# Substitutions in a nanobody designed against FliS

The target is FliS from Pseudomonadota, a chaperone for flagellar secretion. The binder, a 119-residue nanobody, is designed against a helical surface of FliS that mixes charged and hydrophobic side chains. All structures and binding outcomes here come from prediction, and none has been measured.

Target sequence: MNSIARAAAYDDMATNSIVMGSSSHGLITLLFEELDNSLKAAEFFLDNQDLANTRKSVTKASRVLAGLQGSLDFDKGGELAVNLAELYRFCIKELIKVTSIADKEVVTGVRGLISPIHRAWNDMPETYKR

Starting binder: QVQLVESGGGLVQAGGSLRLSCGASGTGIVPLRMGWYRQASGKQRELVASISDEGNTIYADSVKGRFTISRDNAKNTVYLQMNSLKPEDTAVYYCKAFIVRGGRFNNYWGQGTQVTVSS

Folding the sequences together gives this model.
């Protein structure tokens, strides 16, 4: 049931484009792509024990997450917007841990949380893309 | 396996009070958000109130000022204090927990508890 419930939650996000307020679909798509790239970079630098570039990458990922959080429209998005805000807040808090303890599994975990949301955003029906 | 156990429902006269409790067991971690939904016969399930692990609350307009949500993170338990109850509050009340663990997240639901408010 967990994967079905998770898929249903992400599909609900994809069918309700007003969750992201006034931001265009294209702008939010770019934010998700930048987030994915920053997290991949963090994993690469962690694999190479490059702590300085790890910190830069997770800082960028955190800024993008804050941007995604700031794009949420709580009046129109309701409980979905609240759940996404909580998830983005959790991801930011996890990434902060990486600046102190170089732990790739934390970054991989954040990627696992974001990937289904990004996919649902990209799979949104054209009638909801603005 | 995560289980949500609800208690505190029942029959009460209009103007009365009830306190619902819901404990989340089997998680090993603090749920990121817990809340209460209700479903009256023949109607869609609706949010009543929810609360984050940091204490941020949301209430449906219909219950603001009458209901208070709280939680105890040490016990992974959420409470709903329902005051000034009205017949239109009659519904099955469901507990929900949003849990993030191991690179995954899930919503978990309780079985529901009946609240009946007589006039």
């Amino acid at each position: 049931m967990n994967s079905i419930a998770r898929a249903a939650a992400y599909d609900d996000m994809a069918t309700n484009s007003i969750v992201m307020g006034s931001s265009s679909h294209g702008l939010i798509t770019l934010l998700f792509e930048e987030l994915d790239n920053s997290l991949k970079a963090a994993e690469f630098f962690l694999d190479n024990q490059d702590l300085a570039n790890t910190r830069k990458s997770v800082t960028k990922a955190s800024r993008v997450l804050a941007g995604l959080q700031g794009s949420l429209d709580f009046d129109k998005g309701g409980e979905l917007a609240v759940n996404l805000a909580e998830l983005y807040r959790f991801c930011i808090k996890e990434l902060i841990k990486v600046t102190s303890i170089a732990d790739k599994e934390v970054v991989t975990g954040v990627r696992g949380l974001i990937s289904p949301i990004h996919r649902a955003w990209n799979d949104m029906p054209e009638t909801y893309k603005r | 396996q995560v289980q949500l156990v609800e208690s505190g429902g029942g029959l009460v006269q209009a103007g009365g009070s009830l306190r619902l409790s819901c404990g989340a067991s089997g998680t090993g971690i603090v749920p990121l958000r817990m809340g209460w939904y209700r479903q009256a016969s023949g109607k869609q399930r609706e949010l009543v109130a929810s609360i984050s692990d940091e204490g941020n609350t949301i209430y449906a307009d219909s219950v603001k000022g009458r209901f208070t949500i709280s939680r105890d993170n040490a016990k992974n338990t959420v409470y709903l204090q329902m005051n000034s109850l009205k017949p239109e509050d009659t519904a099955v009340y469901y507990c929900k927990a949003f849990i993030v663990r191991g690179g995954r997240f899930n919503n978990y639901w309780g079985q529901g508890t009946q609240v009946t408010v007589s006039s």

Residues are numbered sequentially along each chain, not by an antibody scheme. Each step makes substitutions in the baseline, the best design up to that point, and is compared with it.

## Step 1: Ser52Tyr and Arg104Trp

Ser52Tyr with Arg104Trp appears to impair predicted binding. In the baseline, CDR2 Ser52 grazes target Glu86 and CDR3 Arg104 grazes target Leu113. The variant cannot be placed with confidence, so its contacts are unknown. Either aromatic ring may be too bulky, and the baseline stays.

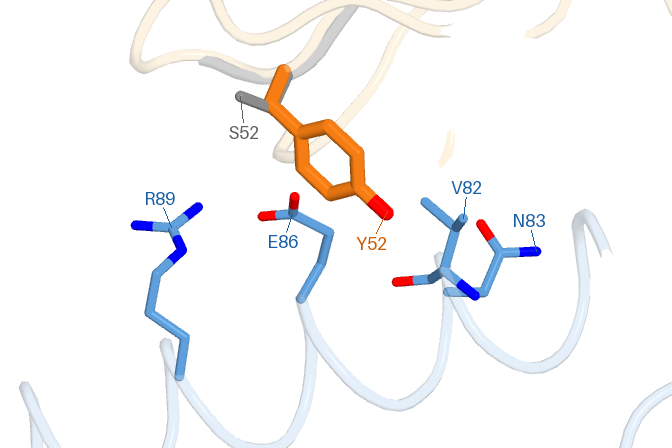
Ser52Tyr laid onto the earlier pose near target Val82, Asn83, Glu86 and Arg89, with the old side chain gray, the new one orange and target residues blue. In every panel, a dashed line is a polar contact in that particular model; a bond that most other predictions lack is treated as absent in the text.

## Step 2: Leu32Pro and Ile58Tyr

The Leu32Pro/Ile58Tyr variant is a weaker predicted binder than the baseline. CDR1 Leu32 originally rests against target Glu86 and Phe90, and CDR2 Ile58 against target Val82. No reliable pose emerges. Proline could shorten the reach to Phe90 and constrain the loop, but tyrosine may also contribute. Both are dropped.

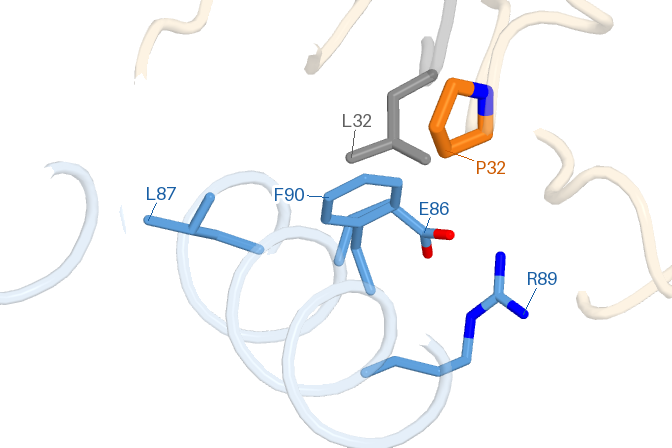
Leu32Pro near target Glu86, Leu87, Arg89 and Phe90.

## Step 3: Ser50His and Asn106Tyr

The binder with Ser50His and Asn106Tyr is predicted to underperform the baseline. Neither Ser50 in CDR2 nor Asn106 in CDR3 has a persistent target contact, and the variant's placement is uncertain. The contacts do not explain this loss, and the baseline is retained.

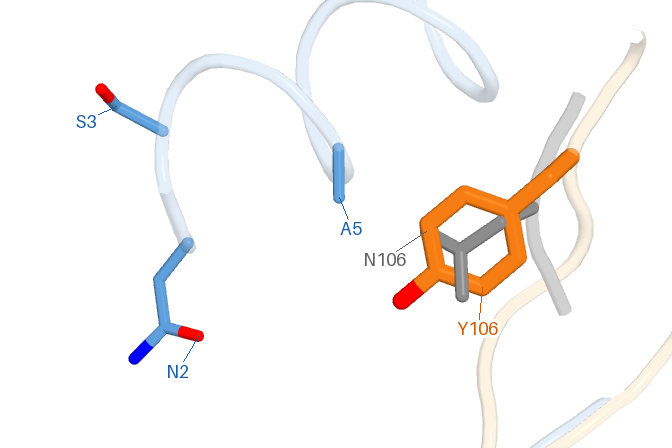
Asn106Tyr near target Asn2, Ser3 and Ala5.

## Step 4: Ser52His and Glu54Trp

The computed effect of Ser52His with Glu54Trp is detrimental. CDR2 Glu54 lies against target Arg89 and forms salt bridges with it and with target Lys93. Tryptophan cannot pair with these positive charges, while histidine adds bulk beside target Glu86. Either could explain why no dependable pose results, and neither is kept.

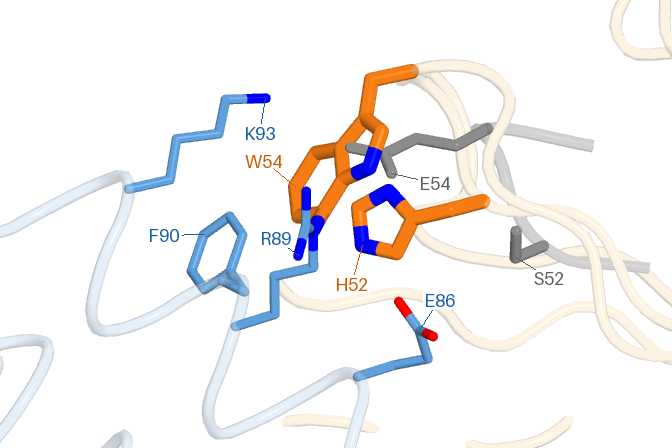
Glu54Trp and Ser52His near target Glu86, Arg89, Phe90 and Lys93.

## Step 5: Ile58Phe and Phe98Tyr

When Ile58Phe and Phe98Tyr are modeled, the complex is destabilized. The first puts a ring in place of the branched chain that meets target Val82. The second adds a hydroxyl to a CDR3 residue that only brushes target Asn83. With the pose unresolved, the cause is unclear, and the baseline stands.

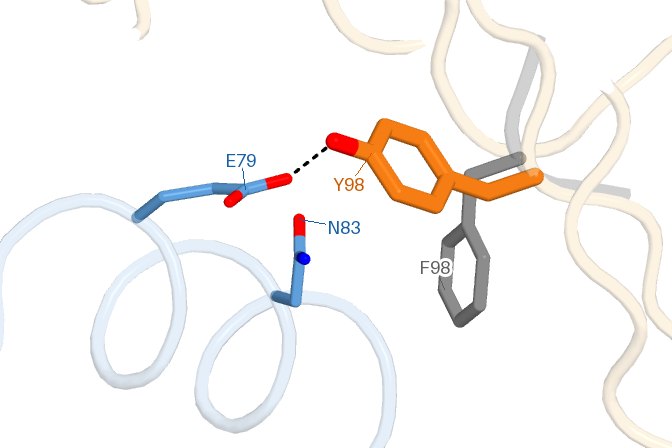
Phe98Tyr near target Glu79 and Asn83.

## Step 6: Ser52Glu

Ser52Glu appears to impair modeled binding. It replaces a small neutral residue at the edge of target Glu86 with a longer acid, and the variant finds no trustworthy pose. Charge repulsion is plausible, although size would also fit the tyrosine and histidine variants. Serine is retained.

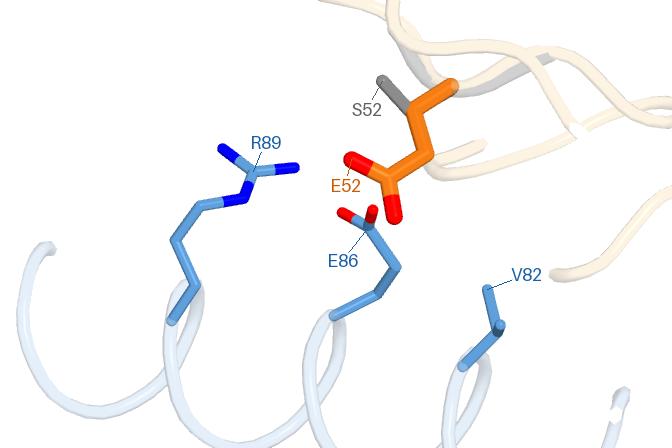
Ser52Glu laid onto the earlier pose near target Val82, Glu86 and Arg89.

## Step 7: Arg33Asn

The Arg33Asn variant is a much stronger predicted binder than the baseline. CDR1 Arg33 lies against target Val82 and forms a salt bridge with target Glu86, whereas asparagine simply packs against Glu86. Elsewhere, binder Lys96 gains packing with target Glu79, and binder Phe98 with target Asn83.

In this background, the shorter side chain may let CDR3 settle closer, outweighing the lost salt bridge. This variant becomes the baseline.

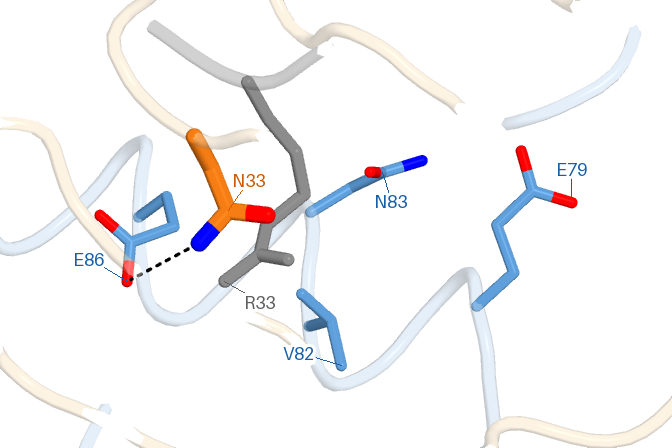
Arg33Asn near target Glu79, Val82, Asn83 and Glu86.

## Step 8: Asn33Arg and Gly102Asp

The binder with Asn33Arg and Gly102Asp is predicted to fall far below the baseline. Arginine recovers the Val82 contact and Glu86 salt bridge on the target. Binder Ile58 and Val100 gain packing with target Val82 and Leu87, respectively, but binder Lys96 loses its packing with target Glu79.

CDR3 position 102 has no lasting target contact as either residue. Undoing the previous step probably explains much of the loss, though aspartate may contribute. The baseline keeps Asn33 and Gly102.

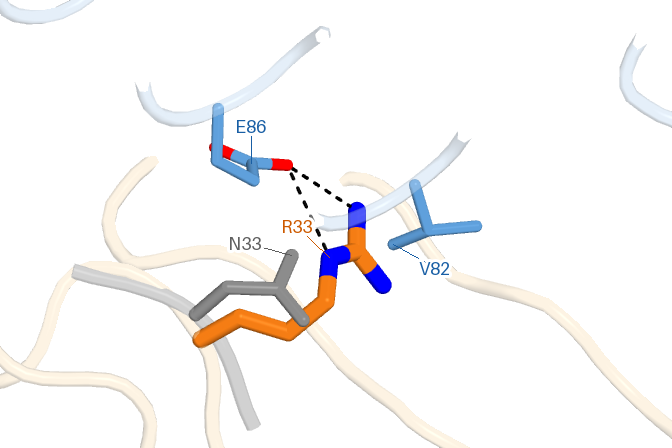
Asn33Arg near target Val82 and Glu86.

## Step 9: Asn33Ser and Ile58Leu

The predicted effect of Asn33Ser with Ile58Leu is unfavorable. Serine preserves the contact with target Glu86, and leucine preserves the one that Ile58 now makes with target Phe74. Binder Lys96 again loses its packing against target Glu79, which suggests that shortness at position 33 is not enough, although leucine could be responsible. Neither is adopted.

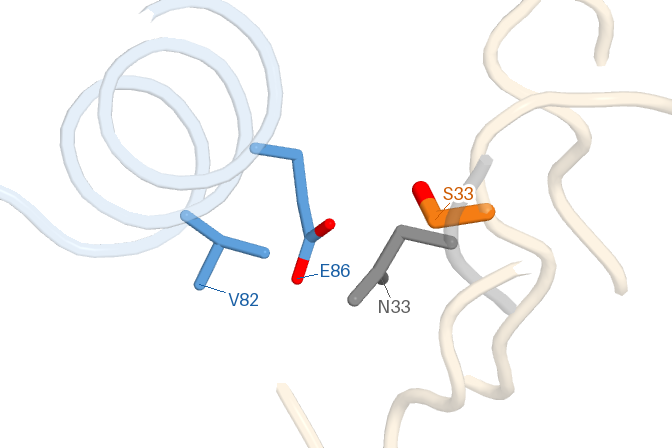
Asn33Ser near target Val82 and Glu86.

## Step 10: Leu32Arg and Phe105Met

When Leu32Arg and Phe105Met are modeled, the complex is strongly destabilized. In the baseline, Leu32 packs against target Glu86 and Phe90 and makes a backbone hydrogen bond to target Arg89. CDR3 Phe105 nestles against target Tyr10, Leu87 and Leu113.

The variant has no well-defined pose. Arginine brings charge to a hydrophobic contact near Arg89, and methionine replaces a broad, rigid ring with a flexible chain. Either could weaken the nonpolar interface, and both are discarded.

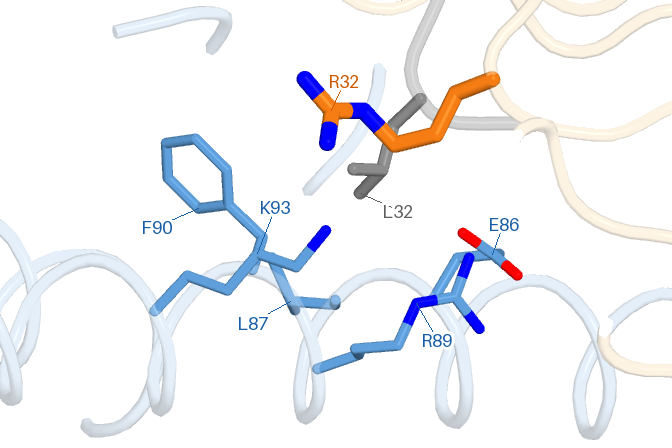
Leu32Arg near target Glu86, Leu87, Arg89, Phe90 and Lys93.

## Step 11: Thr57Ile

Thr57Ile appears to impair predicted binding severely. CDR2 Thr57 makes no consistent target contact, yet the variant cannot be reliably positioned. The contacts offer no explanation, though the hydroxyl might support the loop's shape. Threonine stays.

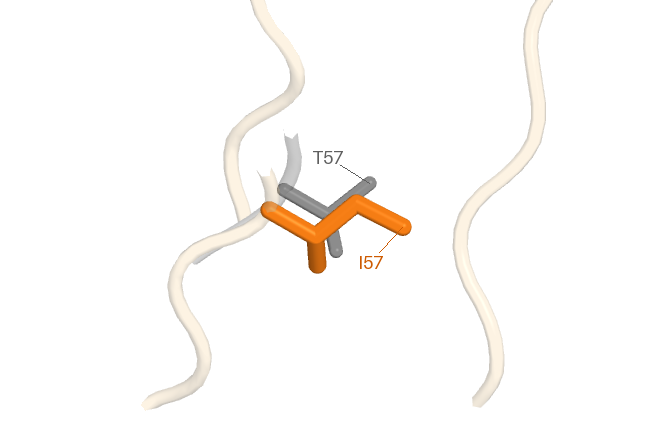
Thr57Ile, with no target residue close enough to be drawn.

## Step 12: Gly103Ser and Asn106Gly

The Gly103Ser/Asn106Gly variant is a stronger predicted binder than the baseline. In CDR3, Gly103 only skims target Leu113, whereas Ser103 packs against target Gly109 and Gly112. Position 106 loses a marginal contact with target Ser3. The pose shifts, and binder Glu54 gives up its salt bridge to target Lys93.

Glycines leave a helix surface open, which may suit a small side chain such as serine. Gly106 might also relax the loop, so neither earns sole credit. Both enter the baseline.

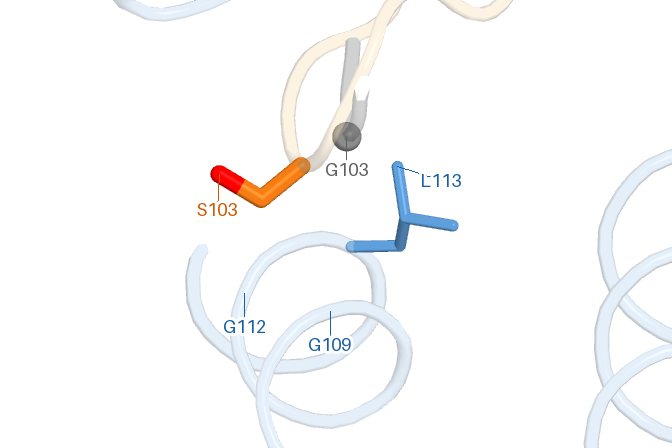
Gly103Ser near target Gly109, Gly112 and Leu113.

## Step 13: Ser52Asp and Phe98Ile

The binder with Ser52Asp and Phe98Ile is expected to underperform the baseline. Ser52 now packs against target Glu86. Aspartate instead packs and forms a salt bridge with target Arg89, but sits near the like charge of Glu86. Ile98 keeps the contact with target Asn83 while trading target Leu87 for Glu86.

The pose shifts. Binder Leu32 gains packing and a backbone hydrogen bond with Arg89, and binder Asn33 gains a hydrogen bond to Glu86. However, binder Val30 and Leu32 leave target Phe90, and framework Tyr37 loses its hydrogen bond to target Glu79. The new polar contacts seem not to repay these losses, and the baseline is unchanged.

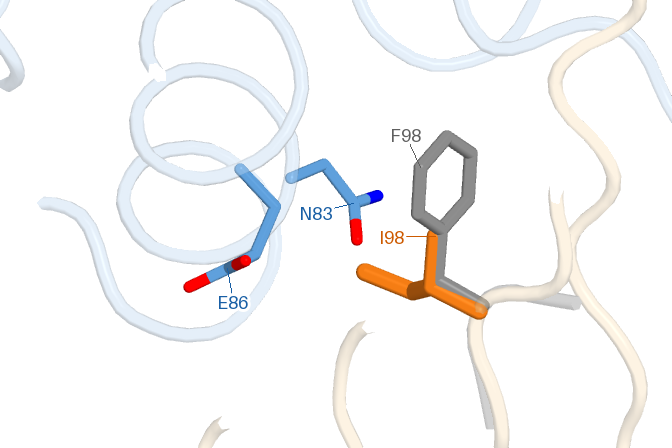
Phe98Ile near target Asn83 and Glu86, with the old binder laid onto the new pose.

## Step 14: Asn33Asp and Asp53Glu

The modeled effect of Asn33Asp with Asp53Glu is detrimental. Position 33 keeps a backbone hydrogen bond to target Glu86 but loses its hydrogen bond to target Asn83. In CDR2, Glu53 switches its salt bridge from target Arg89 to Lys93 and adds a backbone hydrogen bond to Glu86, while staying near that residue's negative charge.

An extra acid beside Glu86 or the lost pairing with Arg89 may be the cost. Neither substitution is carried forward.

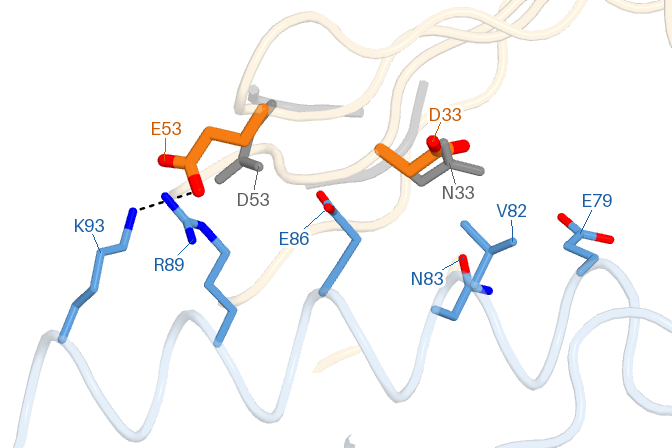
Asp53Glu and Asn33Asp near target Glu79, Val82, Asn83, Glu86, Arg89 and Lys93.

## Step 15: Pro31Ala and Asn33Arg

When Pro31Ala and Asn33Arg are modeled, the complex is stabilized. Arginine exchanges asparagine's hydrogen bonds for packing against target Val82 and Glu86 and a salt bridge with Glu86. Binder Asp53 no longer sits close to Glu86. CDR1 position 31 has no sustained target contact before or after.

Arginine fares worse than asparagine in steps 7 and 8, so its value seems to depend on context. Removing proline may free CDR1 to place it better, or the altered CDR3 may accommodate it. Both substitutions are kept.

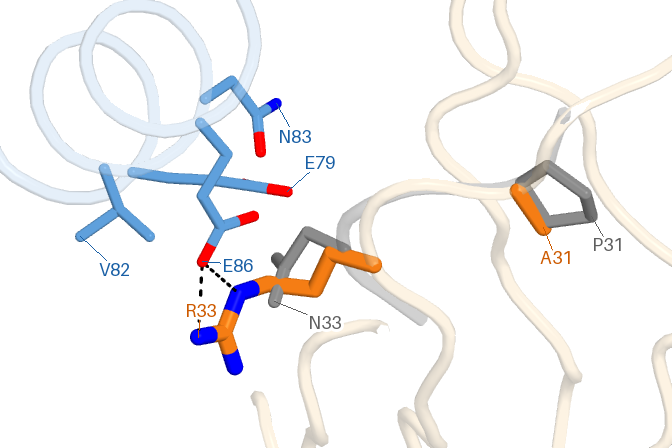
Asn33Arg and Pro31Ala near target Glu79, Val82, Asn83 and Glu86.

## The resulting design

The step 15 variant is the best overall, with a confidently modeled interface and far better predicted binding than the start. Its net changes are Pro31Ala, Gly103Ser and Asn106Gly.

Final binder: QVQLVESGGGLVQAGGSLRLSCGASGTGIVALRMGWYRQASGKQRELVASISDEGNTIYADSVKGRFTISRDNAKNTVYLQMNSLKPEDTAVYYCKAFIVRGSRFGNYWGQGTQVTVSS

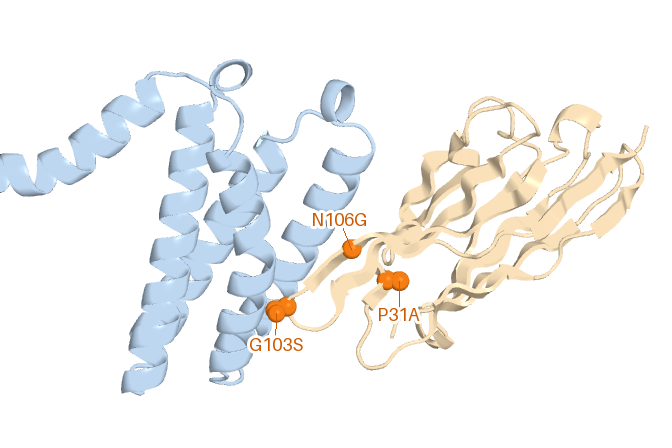
The final complex, with the target pale blue, the binder pale orange and side chains that differ from the start as orange spheres.

## What FliS wants from a binder

The predictions favor hydrophobic side chains over target Leu87, Phe90, Leu113, Pro116 and Ile117. Binder Val30, Leu32 and Val100 cover Phe90, Phe98 meets Asn83 and Leu87, and Phe105 spans Leu87, Leu113, Pro116 and Ile117. A small residue, binder Ser103, fits against target Gly109 and Gly112.

Around this patch, the models favor complementary polar groups. Binder Asp53 and Glu54 pair with target Arg89, while binder Lys96 and Tyr37 engage target Glu79. Binder position 33 faces target Glu86, with asparagine preferred in the starting loops and arginine in the design carrying Ala31, Ser103 and Gly106.

The predictions disfavor further acids near Glu86, larger residues at binder position 52, aromatics at 58, isoleucine at 57, and replacing Leu32, Phe98 or Phe105. Most of these cautions rest on paired substitutions, and only Ser52Glu and Thr57Ile are isolated. An added salt bridge alone does not ensure better predicted binding, particularly when hydrophobic packing is lost.